A binder for this site has to cover exposed aromatic and aliphatic side chains while also accommodating the charged and polar groups right beside them. The target is a ubiquitin-like domain-containing protein from Opisthokonta, possibly just one domain of it, and the binder is a 115-residue nanobody. All structures here, and all verdicts on whether an edit helps, hurts or preserves binding, are computed rather than measured.

Target sequence: MSAMEVLVNDRTGRKARIKCNSDDTIGDLKKLIAAQIGTQADRIVLKKWNSILKNQIMLQDYEISDGQSLELYYS

Starting nanobody: EVQLVESGGGLVQAGESLRLSCAASGSIASALSVGWYRQPPGKQREGVAAIYRSGIILYAESVKGRFAISKANAKNTVYLQMNSLRPEDTAVYYCKVSFGGASYWGQGTQVTVSS

Predicted complex (target, then binder):
């Protein structure tokens, strides 16, 4: 299934739901997040298991599924 | 259905190493991911390391540089080399193998690291 939604949590405790596709890259997701919250995509860091996710990798290649939470940080 | 059996856990002192093995009852060559998770005492299960189908490897930040995941498809076995063990690595370690639509877990192996 290509259409999905991820939950991004920032360090202030706020959550945002981001519509995306499973074949988007992490970099693509950062652009979607940046558009929604009004920041620059290259300022965004996303983590899984507290480890930084690489921009060029697809969401599906990290096995990120619909409804999964990702940690949002700023660089 | 695939059954997973972990081994290699035990009691060790801080700074020592252990190598965990996870033997699968069937092929893991087509798995979407293979990985290790752990549940520390009184805490929720957390991810430790995974190999995804594309060959991408992810480590939890707390174990980077100390742990190494590998797999031997011919042996249907997943490994976790754990070096420079710390008391905070104490946990039950679980093997997980994911296929499209289904995931399988082992019963776990205890790792205890004393100071």

Numbering runs sequentially along each chain, not by an antibody scheme. Edited residues always belong to the nanobody, and each step begins from the current lead, initially the starting design.

Step 1 changes Leu58 to Ile in CDR2 and Ser98 to Arg in CDR3. Leu58 rests against target Lys48 and Trp49, and Ser98 hydrogen-bonds to target Glu63. Introduced into the current lead, the pair produces a predicted loss in binding. The variant cannot be placed reliably on the target, and neither edit can be blamed alone.

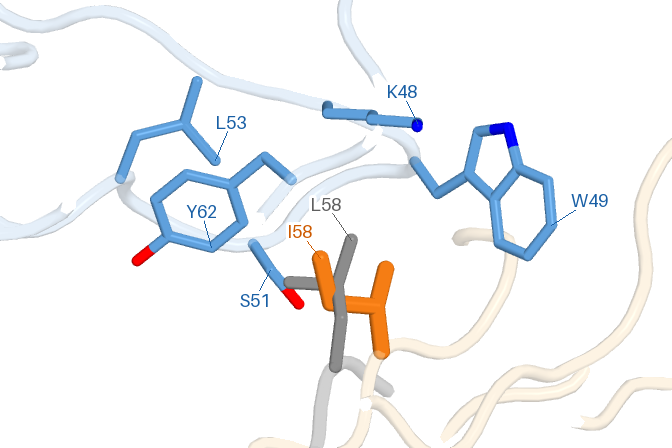
Leu58 to Ile near target Lys48 and Trp49, with the old side chain gray, the new one orange and target residues blue. In every panel, a dashed line is a polar contact in that particular model; the discussion ignores those that don't recur across predictions.

Step 2 takes Leu58 to Glu and Ser98 to Arg, altering the same contacts with target Lys48, Trp49 and Glu63. With these edits, binding would probably be severely compromised. No dependable pose emerges. Only position 58 differs from step 1, which suggests that a carboxylate suits the surface by target Trp49 less than a hydrocarbon does, despite the nearby lysine.

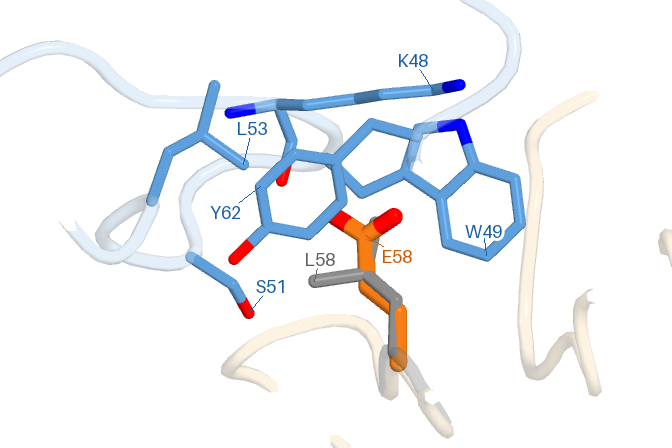
Leu58 to Glu, overlaid on the earlier pose, near target Lys48 and Trp49.

Step 3 changes Ile56 to Ser in CDR2, where the isoleucine leans on target Ile57. Checked computationally, this looks like a downgrade. The new contacts are uncertain, but a small polar serine plausibly gives up hydrophobic packing.

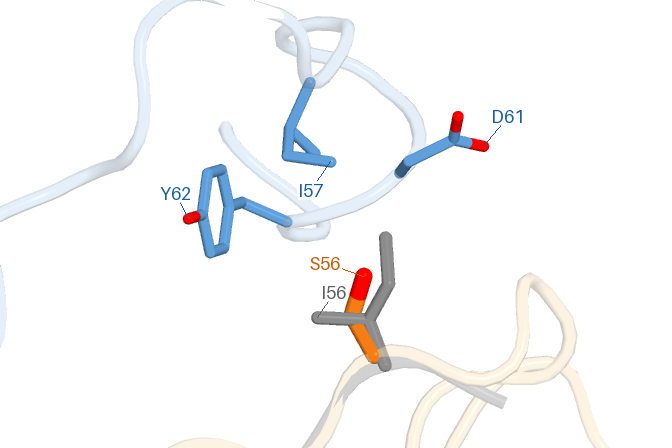
Ile56 to Ser, overlaid on the earlier pose, with target Ile57, Asp61 and Tyr62.

Step 4 combines Leu58 to Ile, beside target Lys48 and Trp49, with Ser98 to Glu, at the hydrogen bond to target Glu63. The predicted consequence for complex formation is a large loss. The binding geometry is unresolved. This variant differs from that of step 1 only at position 98 and fares worse, so repulsion between the new glutamate and target Glu63 is a reasonable inference.

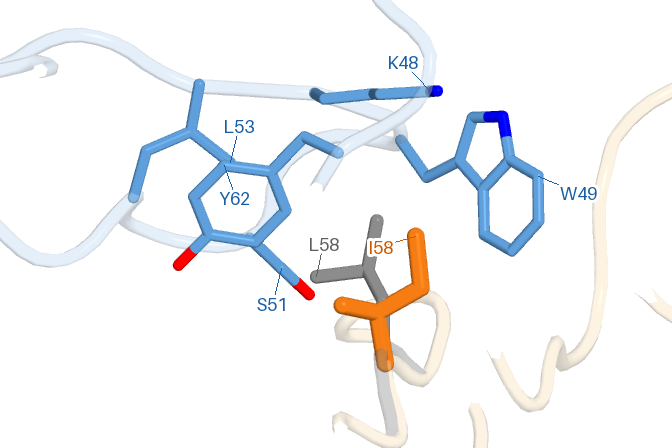
Leu58 to Ile, superimposed on the earlier pose, near target Lys48 and Trp49.

Step 5 pairs Tyr52 to Phe with Ile56 to Ser. Tyr52, in CDR2, hydrogen-bonds to target Lys48 and lies against target Asp61, Tyr62 and Glu63, while Ile56 touches target Ile57. As a result of the two edits, predicted affinity roughly holds, and the starting design remains the current lead. Phe52 keeps target Asp61 and Tyr62, Ser56 still reaches target Ile57, and nanobody Lys96 gains a salt bridge to target Glu63. Since Ser56 alone is unfavorable, Phe52 seems to offset its cost.

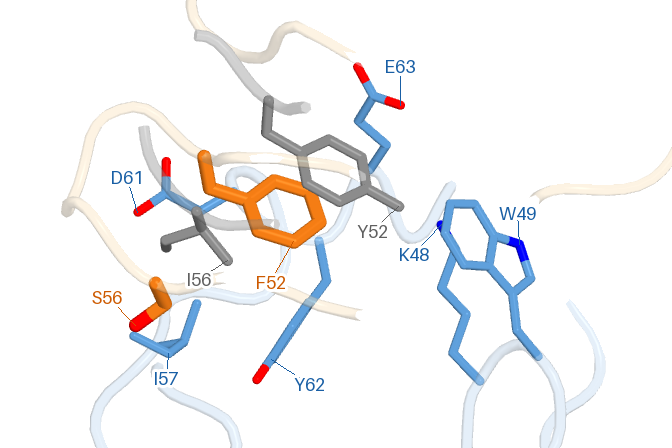
Tyr52 to Phe and Ile56 to Ser, with target Lys48, Ile57, Asp61, Tyr62 and Glu63.

Step 6 changes Lys96 to Arg in CDR3. In the current lead this lysine has no stable contact with the target. The edit produces a predicted gain in binding and is carried forward. Arg96 forms a salt bridge with target Glu63, probably because its longer reach and broad guanidinium group engage the carboxylate more readily.

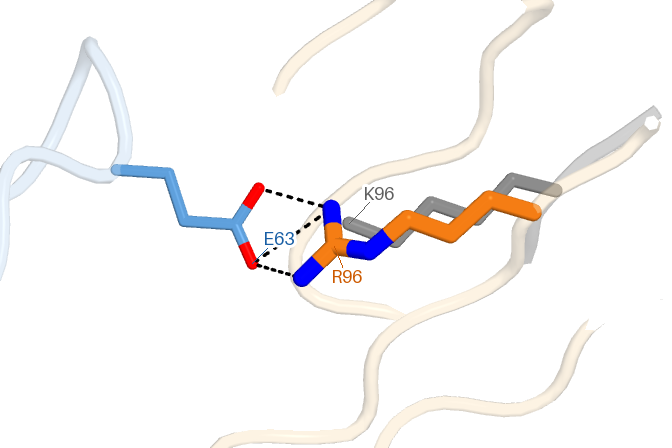
Lys96 to Arg, with target Glu63.

Step 7 changes Tyr52 to Trp. In the current lead, Tyr52 contacts target Asp61, Tyr62 and Glu63 and hydrogen-bonds to the target's Lys48 and Tyr62 backbone. If this edit were made, binding would probably be badly compromised. No trustworthy pose is found; the indole may be too bulky for the space.

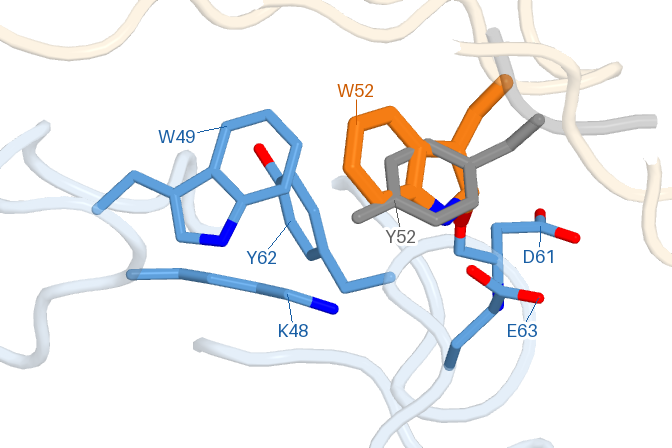
Tyr52 to Trp among target Lys48, Asp61, Tyr62 and Glu63.

Step 8 takes Tyr52 to Val and Tyr59 to Phe. The first ring lies along target Asp61 to Glu63, and Tyr59 makes a backbone hydrogen bond to target Ser51. In the computed comparison, the pair looks like a major downgrade. Its placement is uncertain. A backbone bond should tolerate phenylalanine, so losing the ring at 52 is the likelier cause, though the edits are not separated.

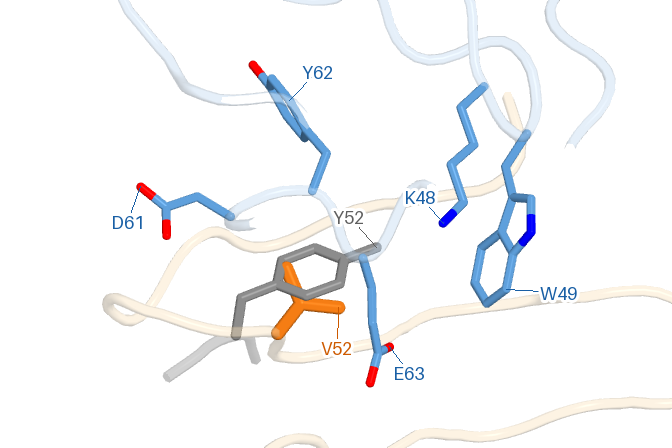
Tyr52 to Val near target Lys48, Asp61, Tyr62 and Glu63.

Step 9 changes Tyr52 to Asp, again replacing the ring that meets target Asp61, Tyr62 and Glu63. The modelled consequence for the complex is a large loss. There is no reliable structure to inspect, but aspartate presumably sacrifices the packing while putting negative charge beside two target acids.

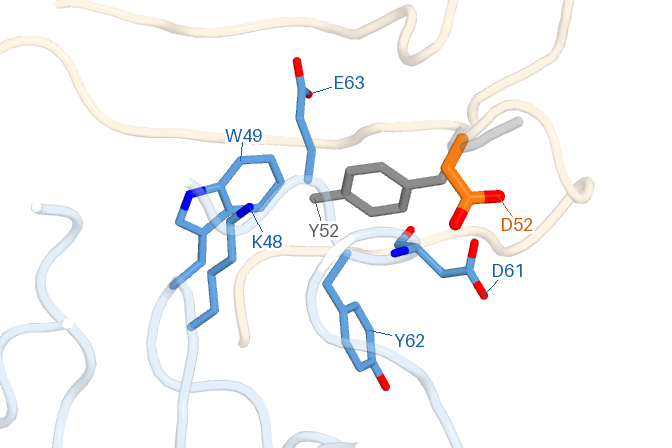
Tyr52 to Asp, overlaid on the earlier pose, with target Asp61, Tyr62 and Glu63.

Step 10 changes Leu58 to Asn, at the contact with target Lys48 and Trp49. As a result, predicted affinity decreases sharply. The model settles on no clear pose. Asparagine is close to leucine in size, so this points, as glutamate does, to a need for nonpolar surface here.

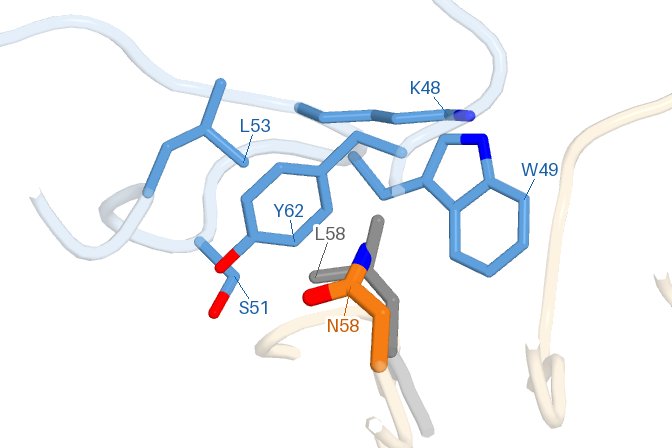
Leu58 to Asn near target Lys48, Trp49 and Tyr62.

Step 11 changes Ser33 to Ile in CDR1, where the serine hydrogen-bonds to target Glu63. Introduced into the current lead, it produces a large predicted loss in binding. The contacts cannot be assigned, but isoleucine has no hydroxyl to offer and may crowd the carboxylate.

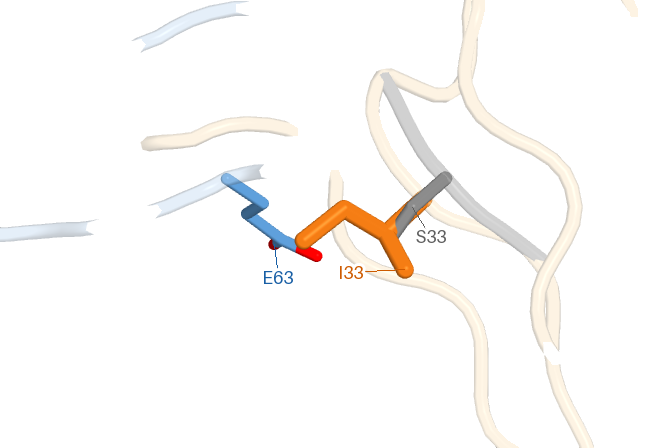
Ser33 to Ile, superimposed on the earlier pose, with target Glu63.

Step 12 changes Ser54 to Asn, at a CDR2 position that only grazes target Asp61. With this edit, modelled binding would probably be compromised. The pose is uncertain, and so faint an original contact does not explain the loss.

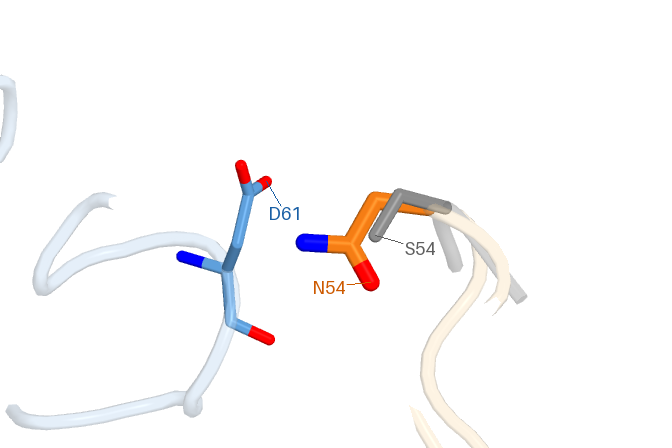
Ser54 to Asn, overlaid on the earlier pose, with target Asp61.

Step 13 combines Ala50 to Asp and Tyr59 to Arg in CDR2. Ala50 sits against target Trp49, and Tyr59 has its backbone bond to target Ser51. Checked by computation, this looks like a severe downgrade. No convincing complex results. Burying a charge against the indole could be responsible, but the arginine may contribute too.

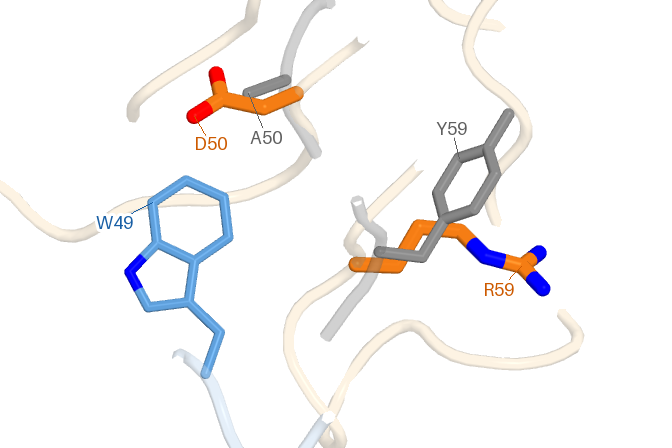
Ala50 to Asp beside target Trp49.

Step 14 changes Ala50 to Ser, at the same contact with target Trp49. The expected effect on complex formation is a loss. Ser50 still touches that tryptophan, and nanobody Leu58 even gains contact with target Tyr62, so the contacts alone do not account for it. One possibility is the cost of stripping water from a hydroxyl next to the ring.

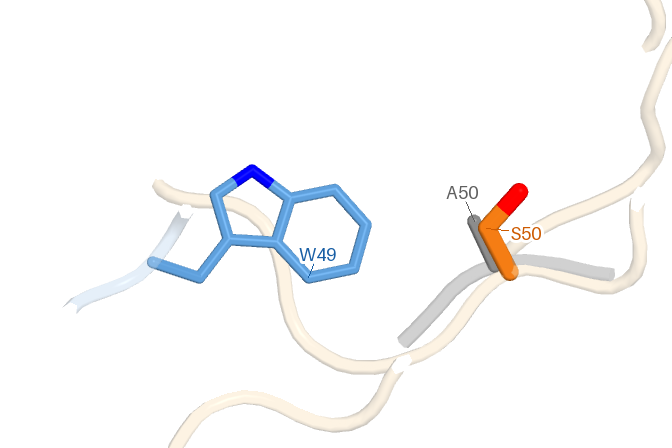
Ala50 to Ser beside target Trp49.

Step 15 changes Ser33 to Asn, at the hydrogen bond to target Glu63. As a result, computed affinity decreases steeply. The variant has no well-defined pose. Asparagine can donate hydrogen bonds yet fares as poorly as isoleucine, which suggests that small size matters here.

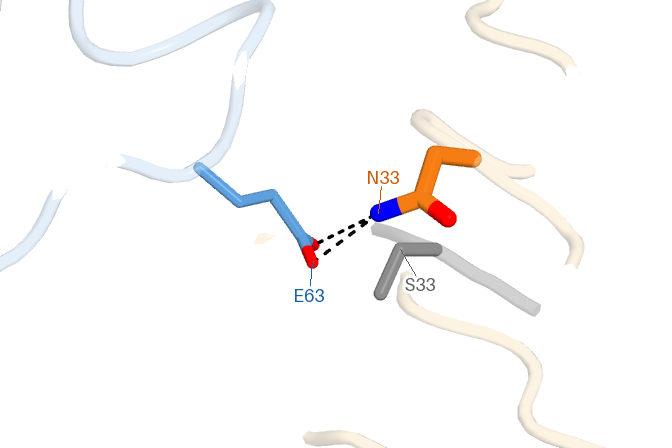
Ser33 to Asn beside target Glu63.

Step 16 changes Tyr52 to Phe on its own. The tyrosine lies against target Asp61, Tyr62 and Glu63, with hydrogen bonds to the target's Lys48 and Tyr62 backbone. Introduced into the current lead, the edit produces a large predicted gain in binding and is kept alongside Arg96. Phe52 retains the packing but neither hydrogen bond, and nanobody Ser98 loses its bond to target Glu63. The ring appears to be what counts, and the hydroxyl may cost more in desolvation or fit than its bonds return. This agrees with the compensation inferred in step 5.

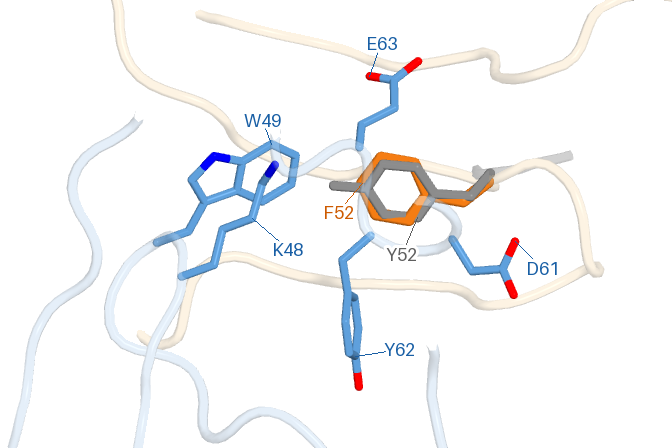
Tyr52 to Phe among target Lys48, Asp61, Tyr62 and Glu63.

Step 17 takes Ile56 to Val and Ser98 to Lys. Ile56 now contacts target Ile57 and Tyr62, while Ser98 merely brushes target Glu63. With both edits, modelled binding would probably be improved, and the variant becomes the current lead. Val56 keeps both partners, and Lys98 also only brushes the glutamate, so the contacts leave the gain unexplained. A snugger valine or extra positive charge near the acid might help, but neither edit is isolated.

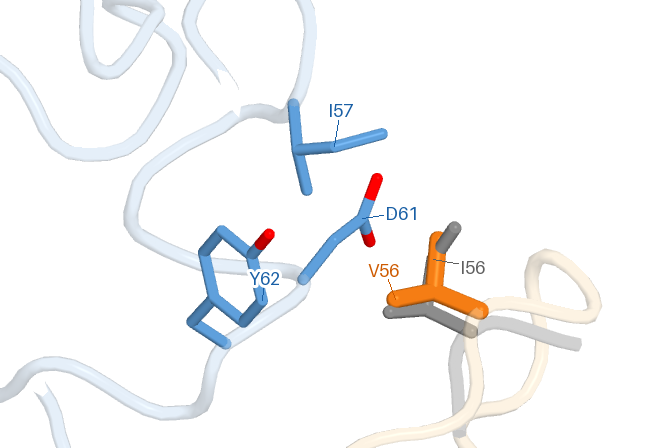
Ile56 to Val, with target Ile57, Asp61 and Tyr62.

The best design overall carries Tyr52 to Phe, Ile56 to Val, Lys96 to Arg and Ser98 to Lys. It is predicted to bind far better than the start, with a confidently modelled interface.

Final nanobody: EVQLVESGGGLVQAGESLRLSCAASGSIASALSVGWYRQPPGKQREGVAAIFRSGVILYAESVKGRFAISKANAKNTVYLQMNSLRPEDTAVYYCRVKFGGASYWGQGTQVTVSS

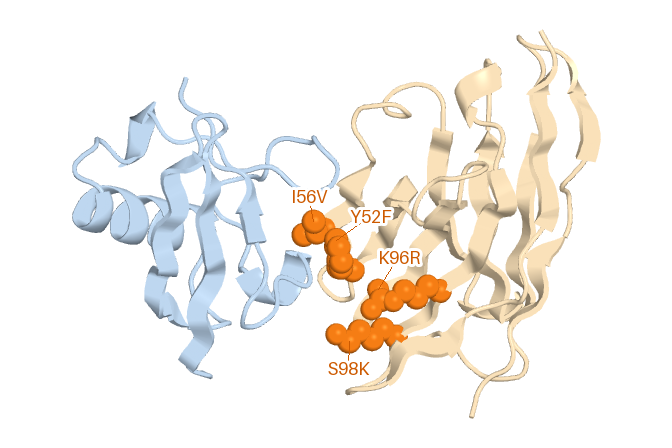
The whole final complex, with the target pale blue, the nanobody pale orange and side chains that differ from the start as orange spheres.

For this target, the predictions favor a nonpolar CDR2 face. Nanobody Ala50 and Leu58, with framework Tyr37, cover target Trp49. Phe52 lies along target Asp61, Tyr62 and Glu63, and a branched hydrophobic residue at 56 meets target Ile57 and Tyr62. Target Glu63 is best served by a small hydrogen-bond donor, Ser33, and a salt bridge from Arg96, with lysine compatible at 98. Backbone hydrogen bonds from nanobody Tyr59 to target Ser51, and from nanobody Glu61 to target Trp49 and Ser51, complete the interface.

The predictions disfavor polar replacements at nanobody positions 50, 56 and 58, larger residues at 33, asparagine at 54, and probably an acid at 98. At 52 they prefer a plain phenyl ring to tyrosine, and count heavily against tryptophan, aspartate and probably valine.